The starting design was a 69-residue helical minibinder against a Bacteroidota protein containing an antitoxin SocA-like Panacea domain. All structures and outcomes here were computed, and none was measured.

Target sequence: MYNCFDIAKYFVELAQKENKGVDPMKLLKLTYIAQGYYLAFFNKSLFSNQIQAWKYGPVIPELYYVIKPFGYHNVNPVVLDLHAKNKLSEEDKKFLQALWNKYKNVSGISLSELTHEKNTPWDKVFKPNFNNINIDESIIKEYYKNKIAS

Starting design: GDLEIMKEITDFLEKETDKDARFKMMQILLEEALKSPEGKAYLKIYVKKQVLASQSEESDEEFFKSYYN

Computed backbone of the complex, before any changes:
Amino acid sequence: MYNCFDIAKYFVELAQKENKGVDPMKLLKLTYIAQGYYLAFFNKSLFSNQIQAWKYGPVIPELYYVIKPFGYHNVNPVVLDLHAKNKLSEEDKKFLQALWNKYKNVSGISLSELTHEKNTPWDKVFKPNFNNINIDESIIKEYYKNKIAS
Amino acid sequence: GDLEIMKEITDFLEKETDKDARFKMMQILLEEALKSPEGKAYLKIYVKKQVLASQSEESDEEFFKSYYN
Repeated sequence: MYNCFDIAKYFVELAQKENKGVDPMKLLKLTYIAQGYYLAFFNKSLFSNQIQAWKYGPVIPELYYVIKPFGYHNVNPVVLDLHAKNKLSEEDKKFLQALWNKYKNVSGISLSELTHEKNTPWDKVFKPNFNNINIDESIIKEYYKNKIAS
Repeated sequence: GDLEIMKEITDFLEKETDKDARFKMMQILLEEALKSPEGKAYLKIYVKKQVLASQSEESDEEFFKSYYN
């Protein structure tokens, strides 16, 4: 339905409303977390892009390569706007706003640590000698359903 | 439009290795691209080239390590 750039762009816009920026690490992990909670709440994908288990945690490769050039600097949303294709519904905007409020003060490093802890979707799939393994949406959905229930 | 300025910036970016200098010039490139449809089209082509050129395990390792050190 959406692509990951539709989602990432909105997070940067929410940050800008508060005079904040978002670095690539935080944006990558927050966009991943949004997919997880959306699968749990609505039993469907928020975006269609693949999510893979990499050495440093879950990655959305299509998003990563576009924002990688910013290094540790804040992402300029112009590059996201080039790839964003779909308008978000008002209901989905409210969902993303709620996630932003929950995580806006959490660093990209902290989000990275949270997303590759023991028993996370990443941990269930990752094998050191087999980089770029797709993380099945069912595993992500089950994990985030349990997080909501606790 | 001002595609000559954008070309000068992208030529600079291809040679510059300092991440802070690259970031500053990238910001100027993006601002210039927004001034015209031709600038946006140029930027789309440039970003596609950068995505393809940046796909290597060494640069991925450097990217992630930069947050921890």

Binder helix 2 lay along the target's Pro69, Phe70, His73 and Val78, while helix 3 reached its Tyr65, Val66 and Leu82. Helix 4 set Phe63, Phe64 and Tyr67 against a surface including the target's Pro24, Met25, Trp54 and Tyr64. Beside them, the binder's Asp60 and Glu61 formed salt bridges with the target's Lys68 and Lys55. Mutations always refer to the binder, and the starting design was the first running best.

## Round 1

Methionine 26 went to phenylalanine, glutamine 27 to aspartate and serine 66 to valine. Met26 had packed against the target's Pro69 and Phe70, Gln27 had hydrogen-bonded to its Asn76, and Ser66 had grazed its Tyr72.

The predicted verdict was strongly detrimental. No reliable complex emerged, though a rigid ring may fit poorly where flexible methionine lay.

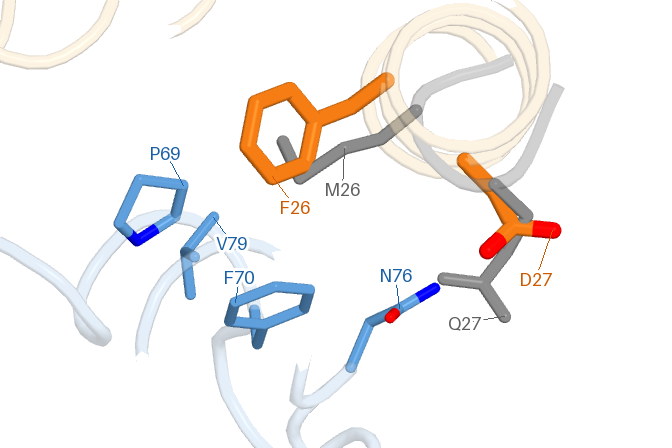
Methionine 26 to phenylalanine and glutamine 27 to aspartate near the target's Pro69, Phe70 and Asn76, with old side chains gray, new ones orange and target residues blue. Each close-up shows one of several predicted models, with close polar atoms joined by dashes; the discussion ignores those that don't recur across predictions.

## Round 2

The mutations were aspartate 20 to glutamate, aspartate 60 to glycine and phenylalanine 63 to tyrosine. Asp20 had hydrogen-bonded to the target's Tyr72 and His73. Asp60 had engaged its Trp54, Tyr64 and Lys68, and Phe63 its Pro24, Tyr64, Lys68 and Gly71.

This variant was expected to bind less well than the running best. Glu20 held only the His73 bond, and Gly60 only a backbone bond to Tyr64. Tyr63 gained hydrogen bonds to the backbone of the target's Met25 and Gly71, but both salt bridges disappeared, probably outweighing that gain.

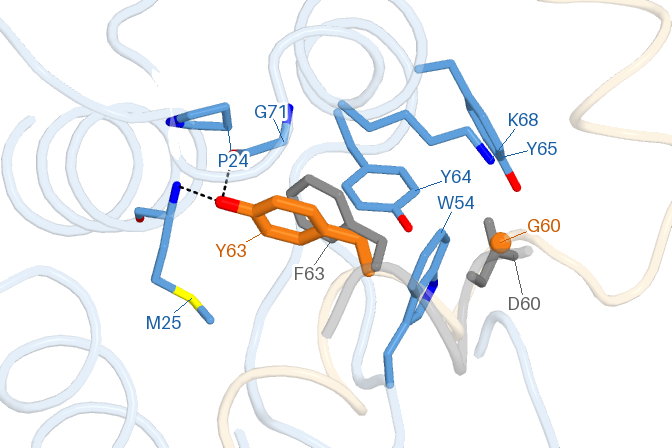
Phenylalanine 63 to tyrosine and aspartate 60 to glycine near the target's Met25, Tyr64 and Lys68.

## Round 3

Aspartate 60, partner of the target's Lys68, went to glutamate, and lysine 65, which brushed the target's Tyr56, to isoleucine.

The modelled complex was greatly destabilized, with no dependable placement. Glutamate keeps the charge, so reach may matter at position 60, although Ile65 could also be responsible.

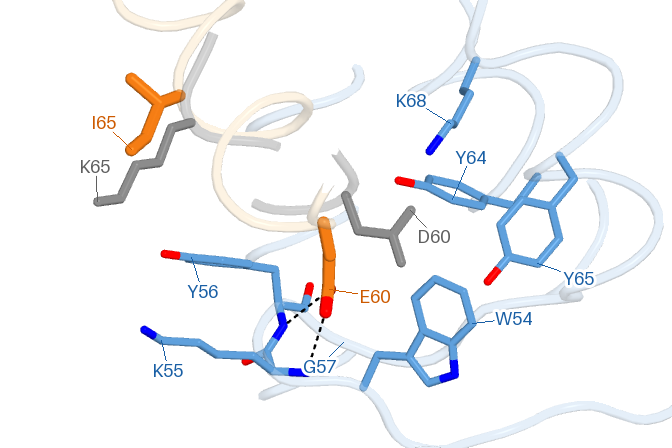
Aspartate 60 to glutamate and lysine 65 to isoleucine near the target's Tyr56, Tyr64 and Lys68.

## Round 4

Serine 54 became valine and phenylalanine 63 isoleucine. Ser54 had made a backbone hydrogen bond with the target's Lys68, and Phe63 had sat among its Pro24, Tyr64, Lys68 and Gly71.

The pair was predicted to be very harmful, and its docking was uncertain. Branched isoleucine perhaps cannot fill the space of a flat ring.

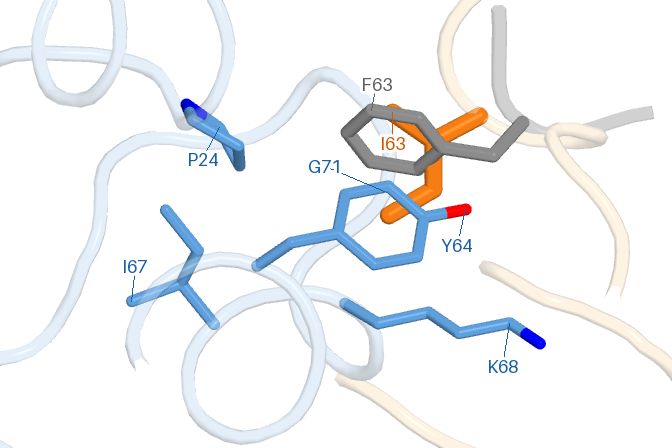
Phenylalanine 63 to isoleucine near the target's Pro24, Tyr64 and Gly71.

## Round 5

Phenylalanine 23, which rested on the target's Phe70 and His73, went to leucine. Aspartate 60, bonded to the target's Tyr64 and Lys68, went to isoleucine.

The binder was expected to be far less able to bind, and no credible arrangement was found. Losing an aromatic contact, a charge pair or both could explain it.

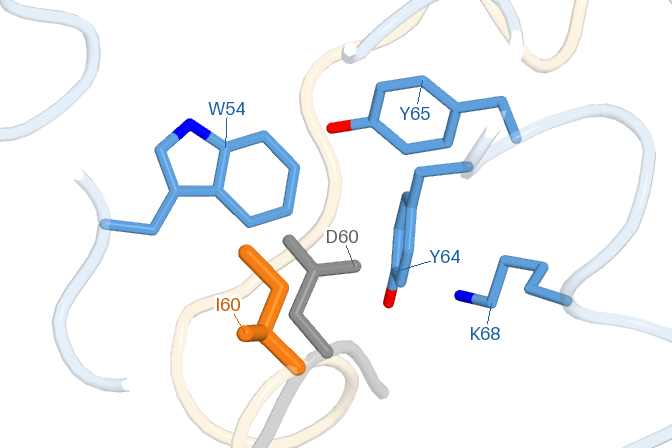
Aspartate 60 to isoleucine near the target's Trp54, Tyr64 and Lys68.

## Round 6

Methionine 26 went to glutamine, aspartate 60 to methionine and phenylalanine 63 to alanine. Met26 had covered the target's Pro69 and Phe70, while the other two shared its Tyr64 and Lys68.

The computed outcome was a much less stable complex, without a settled position. Alanine probably left a cavity, and methionine cannot form a salt bridge.

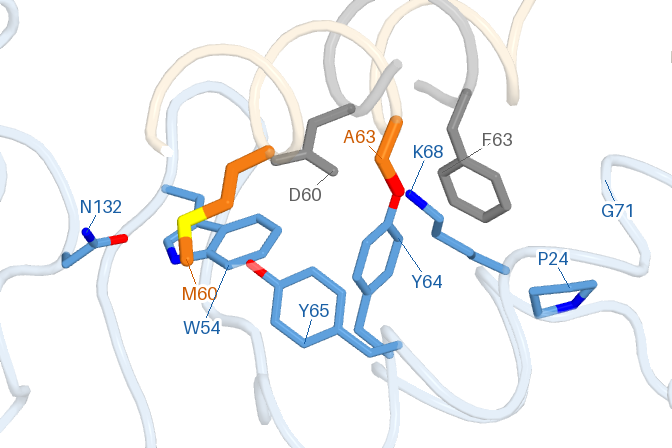
Aspartate 60 to methionine and phenylalanine 63 to alanine near the target's Pro24, Tyr64 and Lys68.

## Round 7

This round took aspartate 20 to tyrosine, glutamate 61 to glutamine and tyrosine 68 to alanine. The originals had touched, respectively, the target's Tyr72 and His73, its Lys55 and Tyr56, and its Ile109.

The prediction was heavily unfavorable, and the binder could not be placed reliably. Neutralizing Glu61 removes a salt bridge partner, but all three mutations may have contributed.

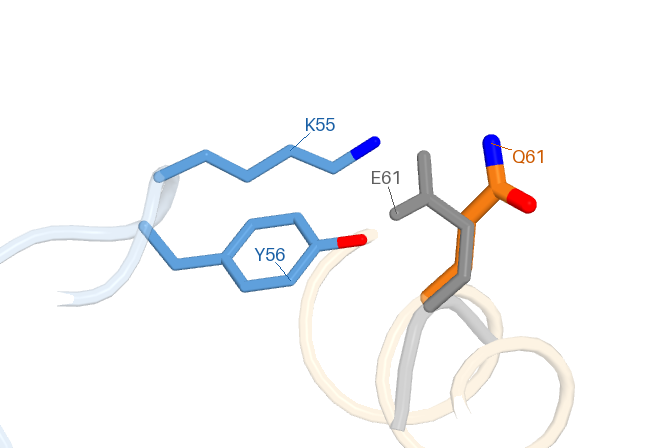
Glutamate 61 to glutamine near the target's Lys55 and Tyr56.

## Round 8

Leucine 30 became lysine, serine 54 glutamate and phenylalanine 64 valine. Leu30 had contacted the target's Phe70, Asn76, Val78 and Val79, Ser54 its Lys68, and Phe64 its Met25, Trp54, Tyr56 and Tyr64.

Predicted binding fell sharply, leaving no trustworthy model. Valine is probably too small for that aromatic pocket, and lysine brings charge to a largely nonpolar patch.

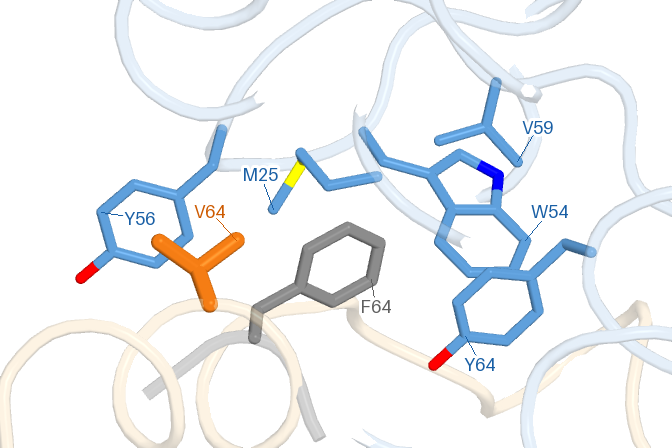
Phenylalanine 64 to valine near the target's Met25, Trp54, Tyr56 and Tyr64.

## Round 9

Serine 56, which skimmed the target's Lys68, went to alanine, and tyrosine 67 to phenylalanine. Tyr67 had packed against the target's Asp23, Met25, Gly71, Tyr72 and Ile109, hydrogen-bonding to the backbone of Met25 and Gly71.

The mutations destabilized the modelled complex. Ala56 made no lasting contact, and Phe67 kept most of the packing but neither hydrogen bond. The hydroxyl probably helps anchor this ring.

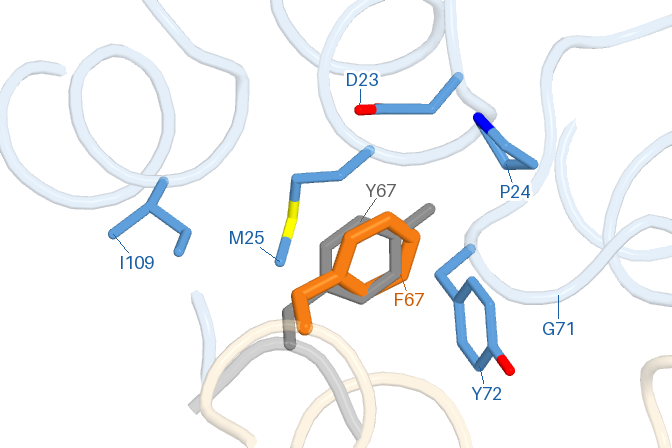
Tyrosine 67 to phenylalanine near the target's Met25, Gly71 and Tyr72.

## Round 10

Phenylalanine 23 went to tyrosine and leucine 30 to histidine. Phe23 had lain against the target's Phe70 and His73, and Leu30 against its Phe70, Asn76, Val78 and Val79.

The predicted verdict was beneficial, and this became the running best. Both new rings kept those contacts, and Tyr23 added a hydrogen bond to the backbone of the target's Asn74. Rings with polar groups may suit this mixed surface, though neither mutation was tested alone.

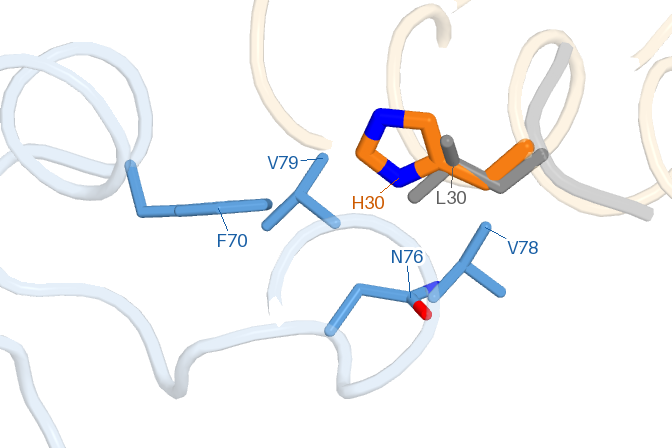
Leucine 30 to histidine near the target's Phe70, Asn76, Val78 and Val79.

## Round 11

The mutations were lysine 40 to isoleucine, phenylalanine 64 to leucine and tyrosine 67 to phenylalanine. Lys40 had grazed the target's Leu82, Phe64 had occupied the pocket by its Trp54, and Tyr67 had bonded to its backbone.

This variant was expected to bind far more weakly than the running best. Ile40 packed against Leu82, and Leu64 kept the same neighbors. However, Phe67 again lacked the hydrogen bonds, and Glu61 lost the target's Tyr56, suggesting a looser helix 4.

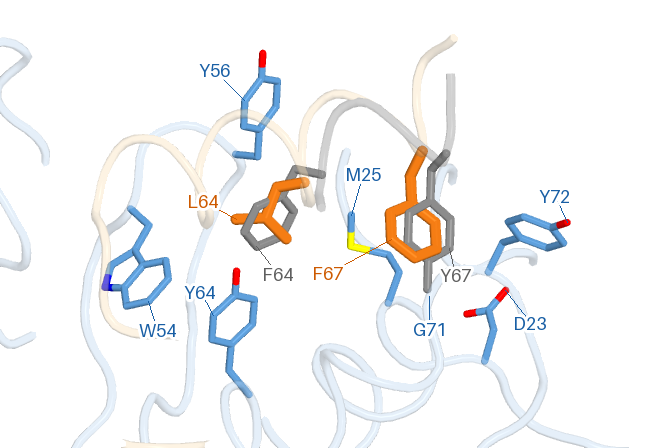
Tyrosine 67 to phenylalanine and phenylalanine 64 to leucine near the target's Met25, Trp54 and Gly71.

## Round 12

Valine 51, seated on the target's Tyr65 and Val66, went to isoleucine. Glutamate 61, which engaged the target's Lys55 and Tyr56, went to tyrosine.

The computed result was severe destabilization, with no convincing binding mode. The lost charge or crowding at position 51 may be responsible.

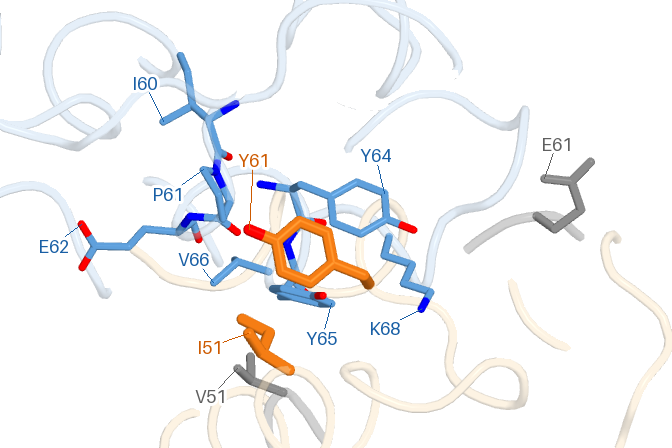
Glutamate 61 to tyrosine and valine 51 to isoleucine, overlaid on the earlier design's pose, near the target's Tyr64, Tyr65 and Val66.

## Round 13

Lysine 19 became isoleucine, leucine 34 glutamate and serine 59 glycine. Lys19 had packed against the target's Tyr72 and Leu34 against its Val78, while Ser59 had hydrogen-bonded to its Lys68.

The combination was predicted to help and became the running best. Ile19 and Glu34 kept the same partners, and Gly59 only skimmed Lys68. The binder's Leu43 and Lys44 gained packing on the target's Val78 and Leu82, while Gln27 lost its hydrogen bond. Helix 3 may have seated more closely.

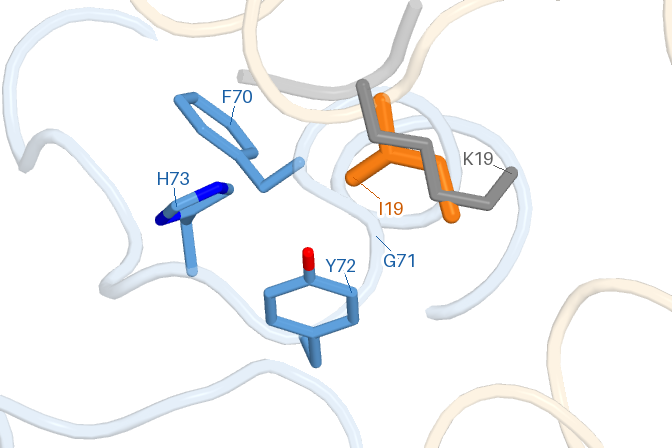
Lysine 19 to isoleucine near the target's Tyr72 and His73.

## Round 14

Methionine 26 went to glutamate, serine 66 to tryptophan and tyrosine 67 to tryptophan. Met26 had covered the target's Pro69 and Phe70, Ser66 had brushed its Tyr72, and Tyr67 had bonded to its Met25 and Gly71.

Expected binding dropped steeply, and placement was unreliable. Charge on a nonpolar patch and two bulky neighboring rings are both plausible causes.

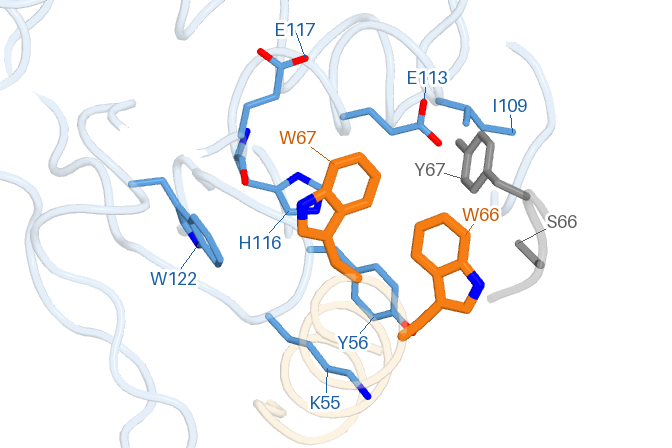
Tyrosine 67 and serine 66 to tryptophan, overlaid on the earlier design's pose, near the target's Tyr56, Ile109 and His116.

## Round 15

This round took aspartate 20 to isoleucine, tyrosine 23 to aspartate and phenylalanine 64 to tyrosine. Asp20 had bonded to the target's Tyr72 and His73, Tyr23 had rested on its Phe70 and His73, and Phe64 had filled the pocket by its Trp54.

The modelled complex was much weakened and had no well-defined geometry. Helix 2 gave up hydrogen-bonding and aromatic groups together, so the effect of the hydroxyl at 64 is unclear.

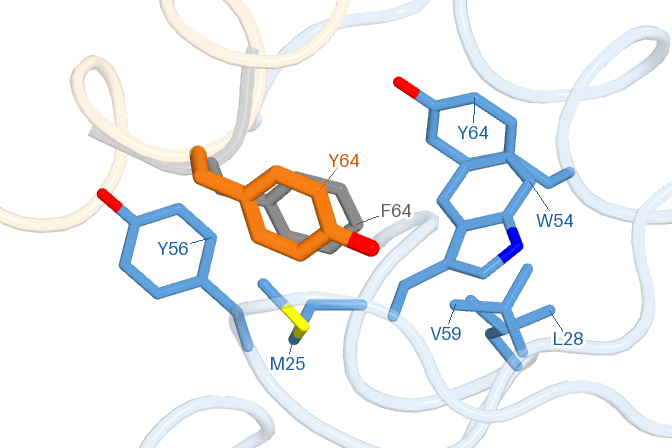
Phenylalanine 64 to tyrosine near the target's Met25, Trp54 and Tyr56.

## Round 16

Alanine 53, which had no consistent target contact, went to lysine. Glutamine 55, which leaned on the target's Tyr65, also went to lysine.

The predicted verdict was strongly detrimental, with no reliable docking. The earlier contacts do not explain this.

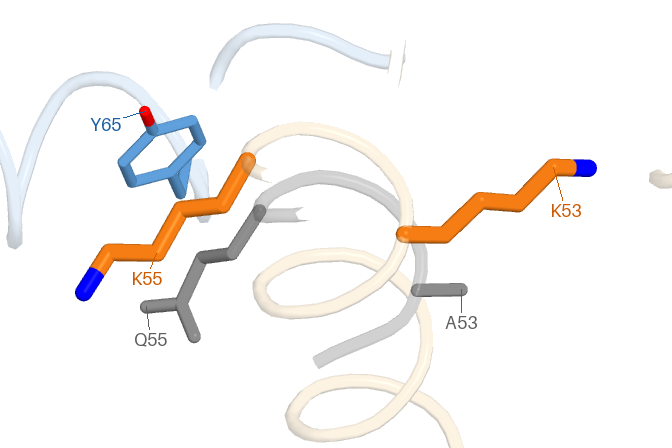
Glutamine 55 and alanine 53 to lysine near the target's Tyr65.

## Round 17

Lysine 40, at the fringe of the target's Leu82, became phenylalanine. Leucine 43, packed against the target's Val78 and Leu82, became glutamine.

The variant was expected to bind much less well. Phe40 only grazed Leu82 and Gln43 only grazed Val78, while His30 lost the target's Val79. Polar glutamine probably suits this greasy patch poorly.

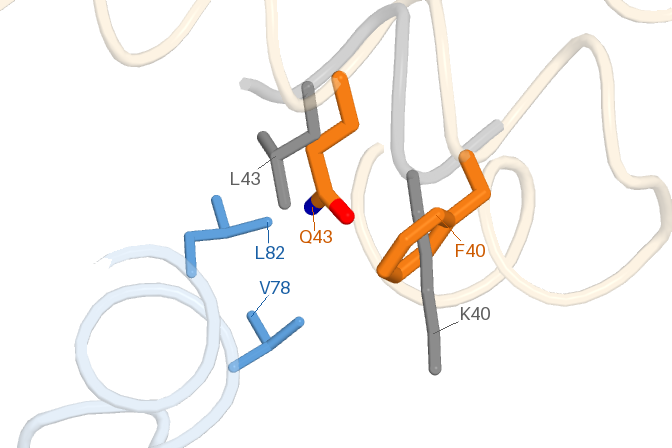
Leucine 43 to glutamine and lysine 40 to phenylalanine near the target's Val78 and Leu82.

## Round 18

Glutamate 34 went to lysine and phenylalanine 63 to tyrosine. Glu34 had touched the target's Val78, and Phe63 its Pro24, Tyr64, Lys68 and Gly71.

The computed complex was greatly destabilized. Lys34 and Leu43 both lost Val78, and Glu61 lost the target's Tyr56. Tyr63 left Gly71 and made none of its round 2 hydrogen bonds. Its hydroxyl may disturb helix 4, although neither round isolated it.

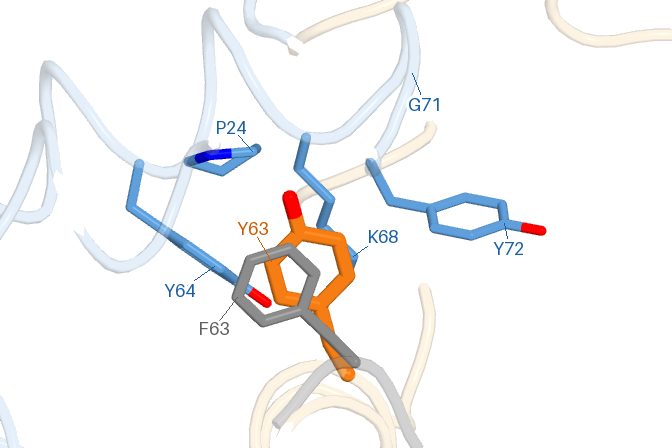
Phenylalanine 63 to tyrosine near the target's Pro24, Tyr64 and Gly71.

## Round 19

The mutations were glutamate 32 to leucine, lysine 40 to leucine and glutamine 55 to lysine. Glu32 had no regular target partner, Lys40 had grazed the target's Leu82, and Gln55 had leaned on its Tyr65.

The prediction was favorable, giving a new running best. Leu32 still lacked a partner, and Leu40 brushed the target's Val78 and Leu82. Lys55 stayed on Tyr65, which gained a hydrogen bond from the binder's Asp60. These small shifts only partly explain the gain. Tolerance of lysine at 55 here casts suspicion on Lys53 in round 16.

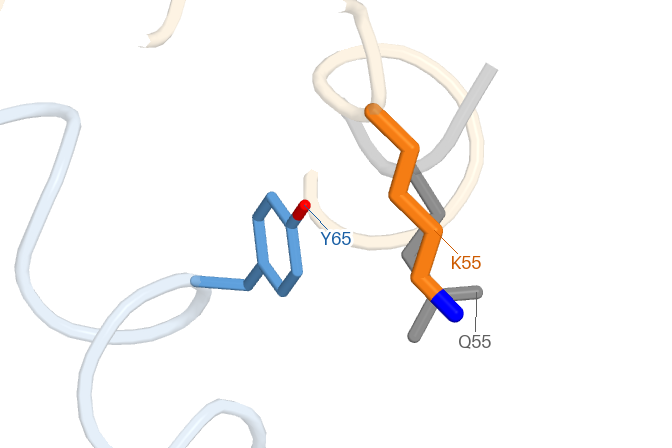
Glutamine 55 to lysine near the target's Tyr65.

## The overall best design

The round 19 design, carrying the mutations of rounds 10, 13 and 19, was predicted to bind far better than the start, with a confidently modelled interface. The Tyr23 bond to the target's Asn74 did not persist in it.

Final sequence: GDLEIMKEITDFLEKETDIDARYKMMQILHELAEKSPEGLAYLKIYVKKQVLASKSEEGDEEFFKSYYN

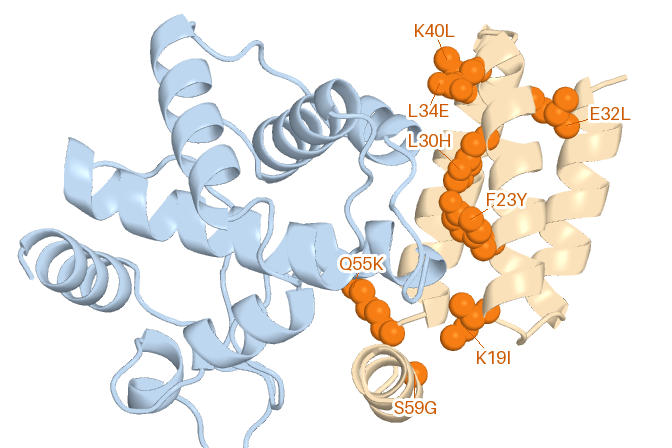
The final complex, with the target pale blue, the binder pale orange and side chains that differ from the start as orange spheres.

## What the target wants

The predictions favored leaving the core of helix 4 intact. That meant phenylalanine at binder positions 63 and 64 for the pockets around the target's Tyr64, and tyrosine at 67 to reach the backbone of its Met25 and Gly71. Aspartate at 60 and glutamate at 61 matched the target's Lys68 and Lys55. Every variant altering one of these five fared worse, though always alongside other mutations.

On helix 2, the models favored Asp20 for hydrogen bonds, Tyr23 and His30 as polar rings around the target's Phe70, and flexible, nonpolar Met26. On helix 3, they favored aliphatic Leu43 and Val51 against the target's Val78, Leu82 and Val66.

Predicted gains came from helix 2 and the interface margins. The predictions argued against shrinking the aromatic anchors, removing the Tyr67 hydroxyl, neutralizing either salt bridge, or placing polar side chains at binder positions 26 and 43.